# Mutating a minibinder against an anti-sigma F factor antagonist

The target is the anti-sigma F factor antagonist from Proteinivoraceae.

Target sequence: MFVNLKYVDKFLIVQVKGELDHHTAEEIKNSVMKELEKEIAINLIIDFSGLKFMDSSGIGMILGRYKEVQKLGGKMAITGLNNTVEKIIKLSGIQKIIGVYKTAEEAIANLKEEK

The starting design, a 90-residue helical minibinder: SRKLRPGETEEERRERLLRHLIANFKDQFEDYEWIILNQNPGISKEARFEEAERGLERNVEIFAAIFDDEELLEKAFKIVIAREREKAGQ

Modelled complex:
């Protein structure tokens, strides 16, 4: 599992590659929270384009990050879902509270319009 | 990660997986409760609990179709709900 973080304006972008399980979900959580605590960015985008599989730990990771971003007054999106992960996201109902986009660039554009 | 480790019995593997599932489901339940309350500040504690329970249950059902030990998922769910109900005022 590889996690890469970068900033674009007030957006923290997290790129995830490999499989999302309980260990890697914790790694992502710790990395994201460490950066969000710096208060450089309040908005979060998780890019799953490198993700092959996600178990229930992935759902928990997404929900927990949404809660923390909401506490900061920021916005969150997820991007790059393959068909299998997209089905899981839709069945879980996450897309009803978290925007889903094809790319980080698209997510940023849409979230900026929401203000 | 779900595979048997060197020197581990099947029972030990199931206990290890159960502990991970309980921790994960506890976090999901608490996050659901927070999100529900944040979206509906006037919701009763009972309704909030029920909605969080349904949210977790839905996710358990999704993963039961692909997890090779459905009974373990159900056990973890029941343990978490019982503990959360106890915390809520039992």

The site on the target is mostly helical. It includes polar His22, Ser56 and Ser57, hydrophobic Ile59, Leu63, Ile88 and Leu91, and positively charged Lys67 and Lys71. All structures and binding effects here are computed, not measured. Each mutant is made in the binder and compared with the parent sequence, the best design so far.

## Phenylalanine 63 to leucine

Phe63, in binder helix 2, rests against target Met54, Asp55, Ser56, Ile59 and Ile88. With leucine, computed binding goes down. The mutant has no reliable placement on the target, perhaps because a smaller, branched side chain cannot reproduce the fit of the flat ring.

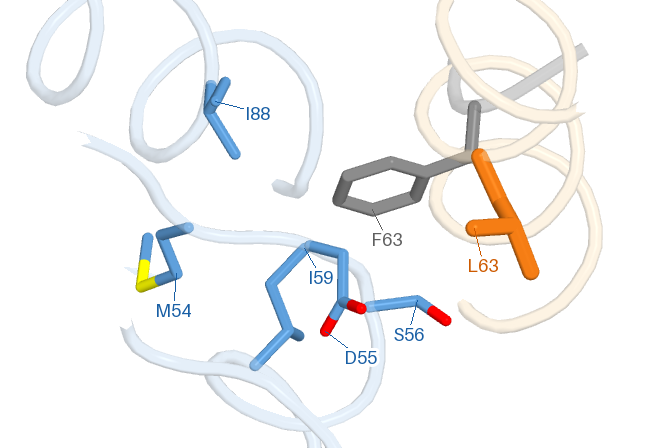
Phenylalanine 63 (gray) to leucine (orange), with target Met54, Asp55, Ser56, Ile59 and Ile88 in blue. Throughout, dashed lines are the polar contacts of just the one model drawn; the discussion ignores those that don't recur across predictions.

## Serine 1 to alanine and isoleucine 35 to phenylalanine

Binder loop residue Ser1 grazes target Asp21, while Ile35 in helix 1 meets target Leu63, Tyr66 and Ile97. The pair comes out behind in the prediction, and the binding mode is uncertain. Crowding by the new ring is plausible, but neither mutation is tested alone.

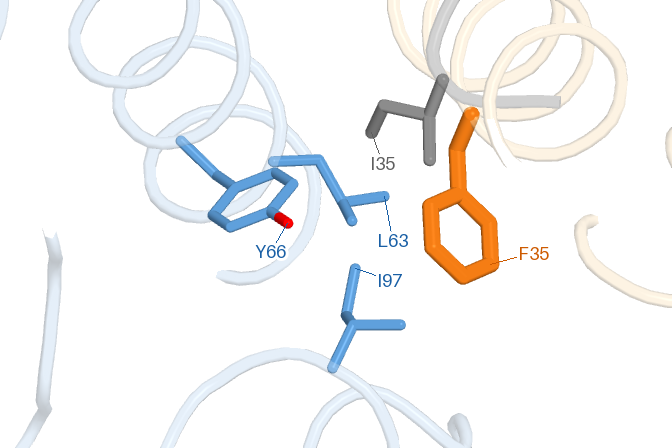
Isoleucine 35 to phenylalanine, with target Leu63, Tyr66 and Ile97.

## Asparagine 24 to aspartate

Asn24, in helix 1, hydrogen-bonds to target Ser56 and lies against Ser57. Computed binding goes up sharply with aspartate, and this mutant becomes the parent sequence. Asp24 hydrogen-bonds to target His22 and Ser57, although binder Ile35 loses contact with target Ile97. The carboxylate is about the size of the amide but accepts hydrogen bonds through both oxygens, which probably suits these donors.

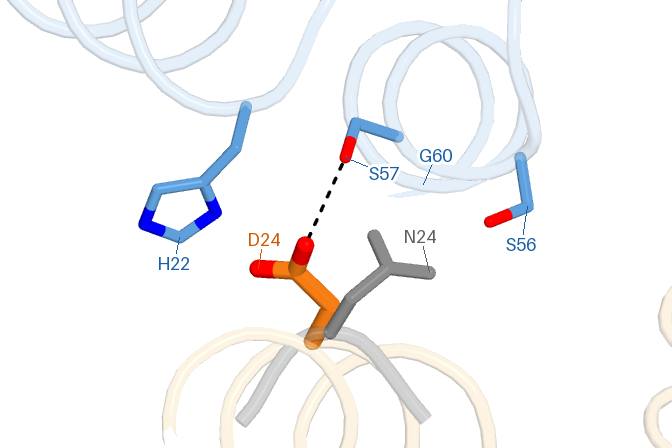
Asparagine 24 to aspartate, with target His22, Ser56, Ser57 and Gly60.

## Phenylalanine 63 to tyrosine

This mutation adds a hydroxyl to the ring that sits against target Ile59, Ile88 and their neighbors. It is predicted to be strongly deleterious. No dependable complex emerges, and one inference is that the site has little room for a longer ring system with a polar tip.

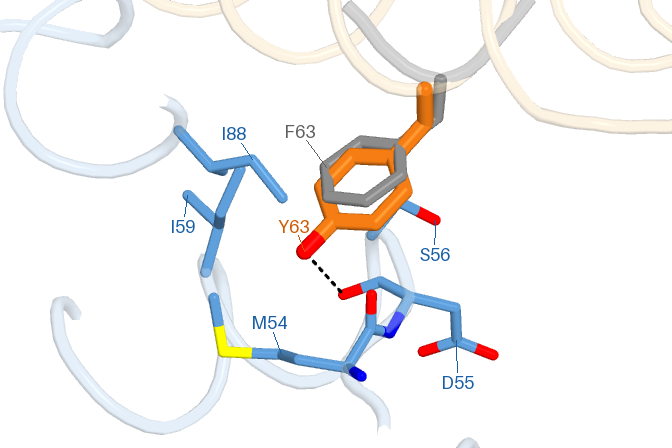
Phenylalanine 63 to tyrosine, with target Met54, Asp55, Ser56, Ile59 and Ile88.

## Phenylalanine 63 to methionine

A flexible, nonpolar chain replaces the same ring beside target Met54, Ile59 and Ile88. The mutant is far inferior by the score and cannot be placed with confidence. Hydrophobic character alone apparently does not substitute for the ring's shape.

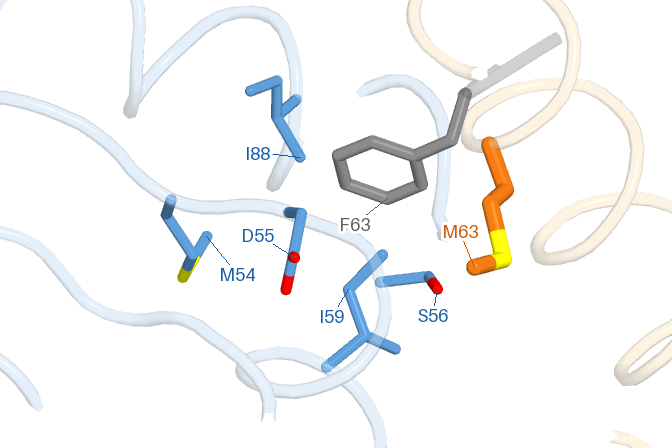
Phenylalanine 63 to methionine, with target Met54, Asp55, Ser56, Ile59 and Ile88.

## Arginine 58 to tryptophan

Arg58, in helix 2, leans on target Ser92 and hydrogen-bonds to its backbone. Tryptophan sends computed binding down steeply and leaves the complex poorly defined. The rigid indole probably cannot reach the backbone as the long, flexible arginine does.

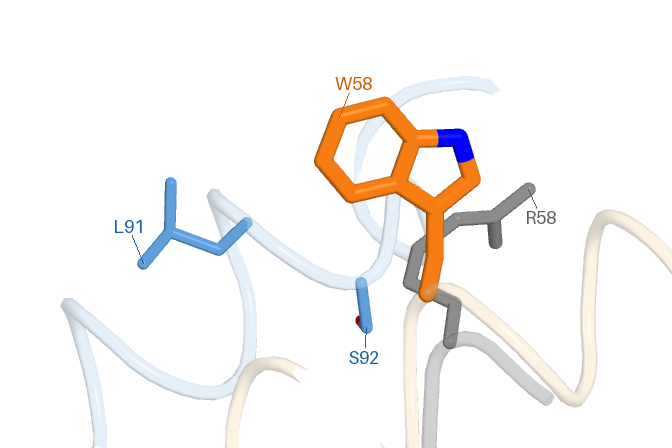
Arginine 58 to tryptophan, with target Leu91 and Ser92.

## Phenylalanine 63 to serine

Serine removes the ring that covers target Met54 through Ser56, Ile59 and Ile88. This mutant falls behind in the prediction. Ser63 hydrogen-bonds to the backbone of target Ser56, which may partly offset the lost packing and explain a milder decline than with tyrosine or methionine.

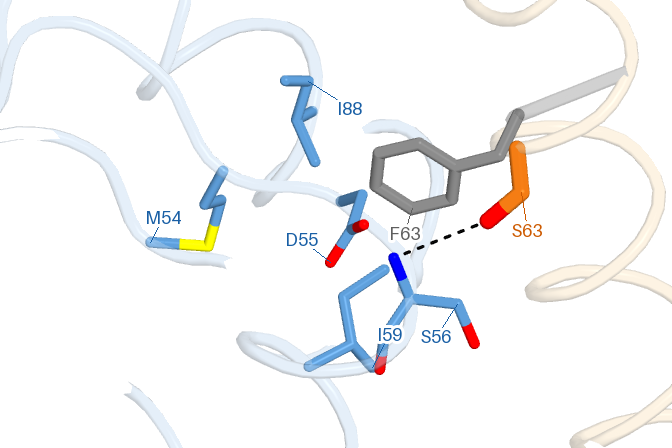
Phenylalanine 63 to serine, with target Met54, Asp55, Ser56, Ile59 and Ile88.

## Glutamate 84 to methionine

Glu84, in helix 3, makes no lasting contact with the target. Methionine is predicted to be neutral and is not kept. It makes no lasting contact either, which likely explains why losing the charge matters so little.

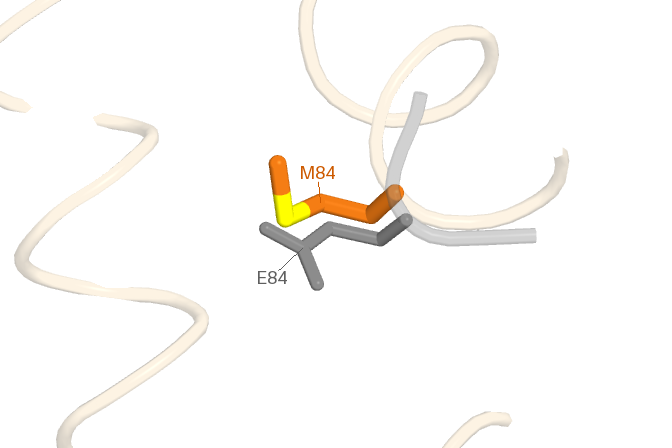
Glutamate 84 to methionine, with no target residue near enough to draw.

## Aspartate 24 to lysine

Lysine reverses the charge of the binder residue that hydrogen-bonds to target His22 and Ser57. Computed binding goes far down, and no trustworthy arrangement remains. Lysine is longer and its charged amine cannot accept hydrogen bonds, consistent with a preference here for a compact acceptor.

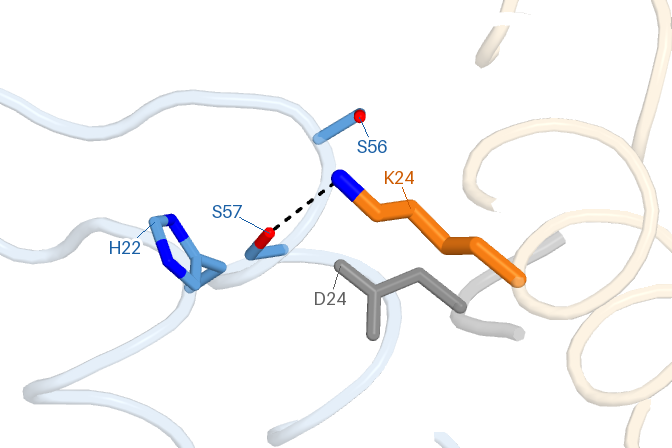
Aspartate 24 to lysine, with target His22, Ser56 and Ser57.

## Histidine 20 to asparagine

Binder His20, in helix 1, lies against target His22. The asparagine mutant is superior by the score and becomes the parent sequence. Asn20 keeps the contact, and binder Asp24, a helical turn away, now also nestles against His22. The smaller side chain may let this polar cluster settle closer together.

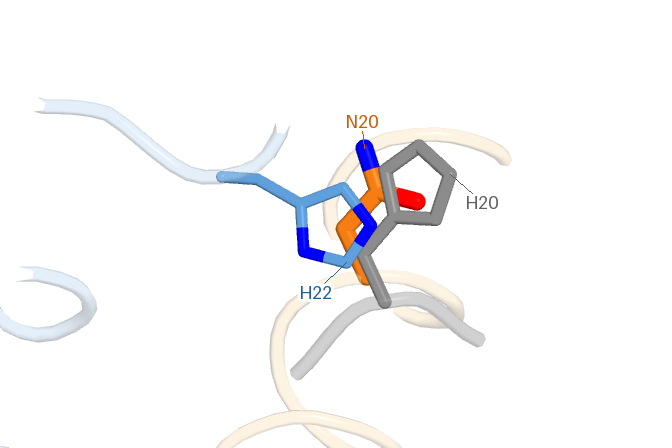
Histidine 20 to asparagine, with target His22.

## Glutamine 39 to arginine

Gln39, in helix 1, only brushes target Tyr66 and Ile97. Arginine comes out about level in the prediction, so glutamine stays. Arg39 hydrogen-bonds to Tyr66 and rests on Ile97, and these added contacts do not explain the absence of a gain.

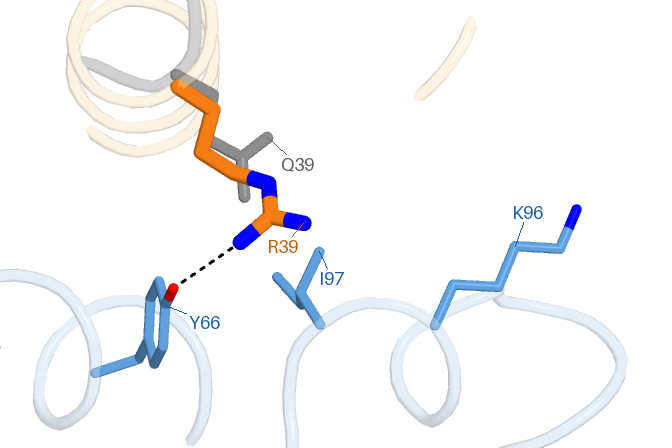
Glutamine 39 to arginine, with target Tyr66, Lys96 and Ile97.

## Arginine 2 to isoleucine and asparagine 59 to glutamine

Binder loop residue Arg2 skims target Phe53 and Asp55, and Asn59 in helix 2 sits against target Ile59. Together the mutations are predicted to be strongly deleterious, with no convincing bound structure. The longer glutamine may crowd the interface, or the lost charge near Asp55 may matter; the effects cannot be separated.

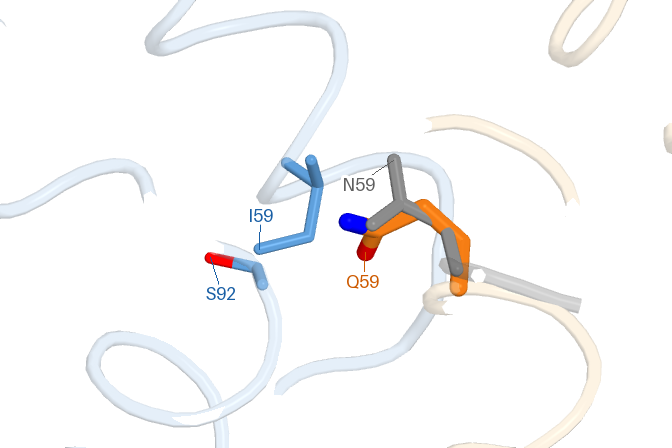
Asparagine 59 to glutamine, with target Ile59 and Ser92.

## Isoleucine 35 to serine

In the parent sequence, Ile35 contacts target Leu63 and Tyr66. Serine comes out far behind in the prediction, and its contacts are uncertain. A small polar side chain probably leaves this hydrophobic surface uncovered. The earlier phenylalanine mutant hints that shape also matters, though it carries a second mutation.

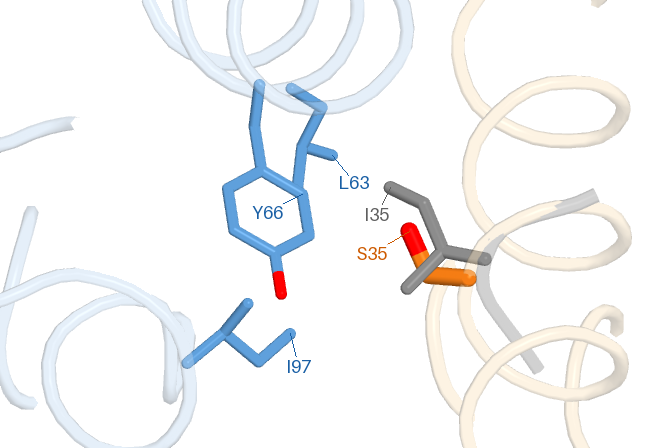
Isoleucine 35 to serine, with target Leu63, Tyr66 and Ile97.

## Glutamate 86 to alanine

Glu86, in helix 3, has no consistent partner on the target. Computed binding is essentially unchanged with alanine, which is not carried forward. Ala86 also lacks a partner, suggesting that the position lies outside the interface.

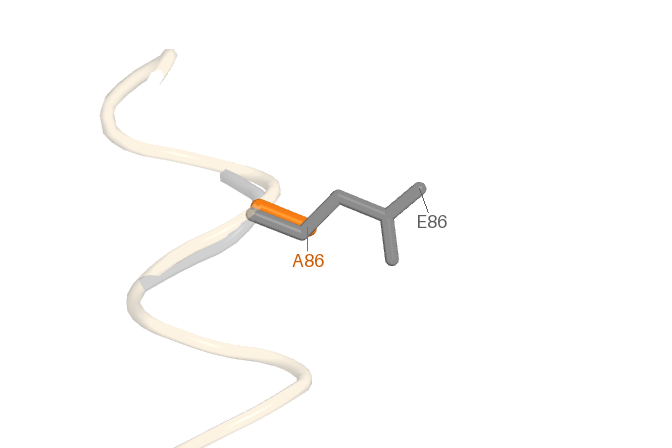
Glutamate 86 to alanine, with no target residue near enough to draw.

## Glutamine 39 to histidine

Histidine replaces the glutamine that lightly touches target Tyr66 and Ile97. The mutation is predicted to be neutral, and the parent sequence stands. His39 lies against both residues and hydrogen-bonds to Tyr66, while binder Asp31 loses its hydrogen bond to the backbone of target Gly64. These changes may cancel, although the arginine result suggests that contacts here simply add little.

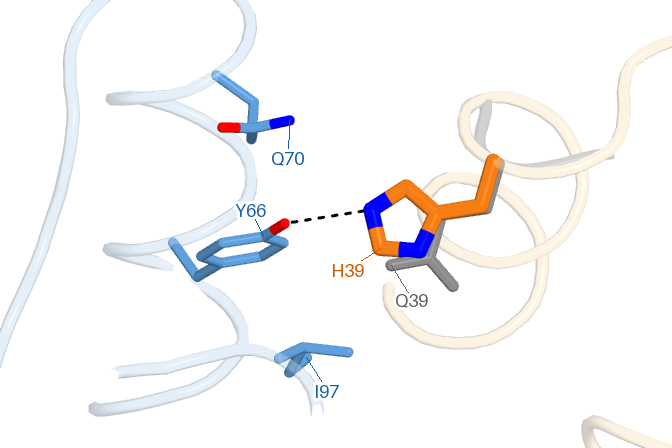
Glutamine 39 to histidine, with target Tyr66, Gln70 and Ile97.

## Aspartate 31 to serine and leucine 73 to tyrosine

Asp31, in helix 1, forms a salt bridge with target Lys67 and hydrogen-bonds to the backbone of target Gly64. Binder Leu73, in helix 3, grazes target Ser56. The double mutant comes out ahead in the prediction, and both mutations are kept.

Ser31 trades those polar interactions for contact with target Leu63, while Tyr73 still only skims Ser56. Binder Gln28 gains contact with target Ile59, and binder Ile66 with target Phe53. Binder Asp24 now rests on target Ser57 without hydrogen-bonding to it. Binder Arg58 and Ile62 lose packing against target Ser92 and Ile88, respectively. The interface may be resettling as a whole, and neither mutation can take the credit alone.

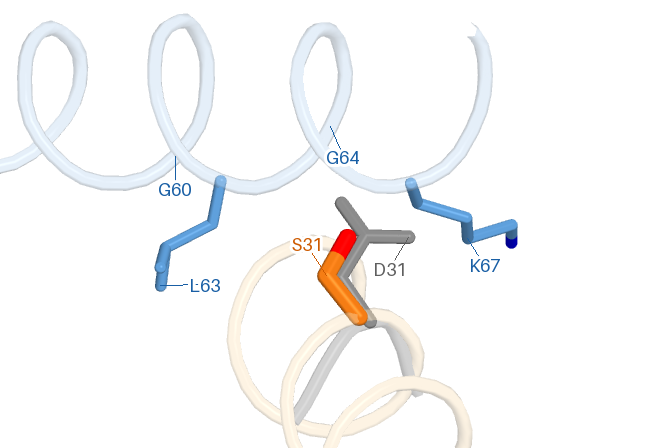
Aspartate 31 to serine, with target Gly60, Leu63, Gly64 and Lys67.

## The final design and what the target wants

The best design carries asparagine 24 to aspartate, histidine 20 to asparagine, aspartate 31 to serine and leucine 73 to tyrosine. Its computed binding is far above that of the start, and its interface is predicted with confidence.

Final sequence: SRKLRPGETEEERRERLLRNLIADFKDQFESYEWIILNQNPGISKEARFEEAERGLERNVEIFAAIFDDEELYEKAFKIVIAREREKAGQ

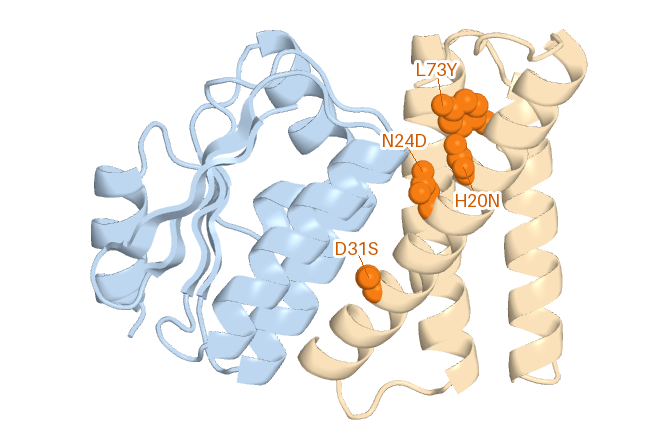
The final complex, with the target pale blue, the binder pale orange and the side chains that differ from the start as orange spheres.

The predictions favor a short, negatively charged acceptor at binder position 24, facing target His22 and Ser57, with asparagine nearby at 20. On the hydrophobic surface they favor phenylalanine at 63, against target Ile59 and Ile88, and isoleucine at 35, against target Leu63 and Tyr66. Arginine is preferred at 58, where it reaches the backbone of target Ser92. Serine at 31 and tyrosine at 73 are supported only as a pair. Binder Gln28, Tyr32, Trp34, Ile62, Ile66 and Phe67 complete the interface but are untested.

The predictions argue against lysine at 24, serine at 35, tryptophan at 58 and every replacement tried for Phe63. Extra contacts from position 39 and mutations at 84 or 86 bring no computed benefit.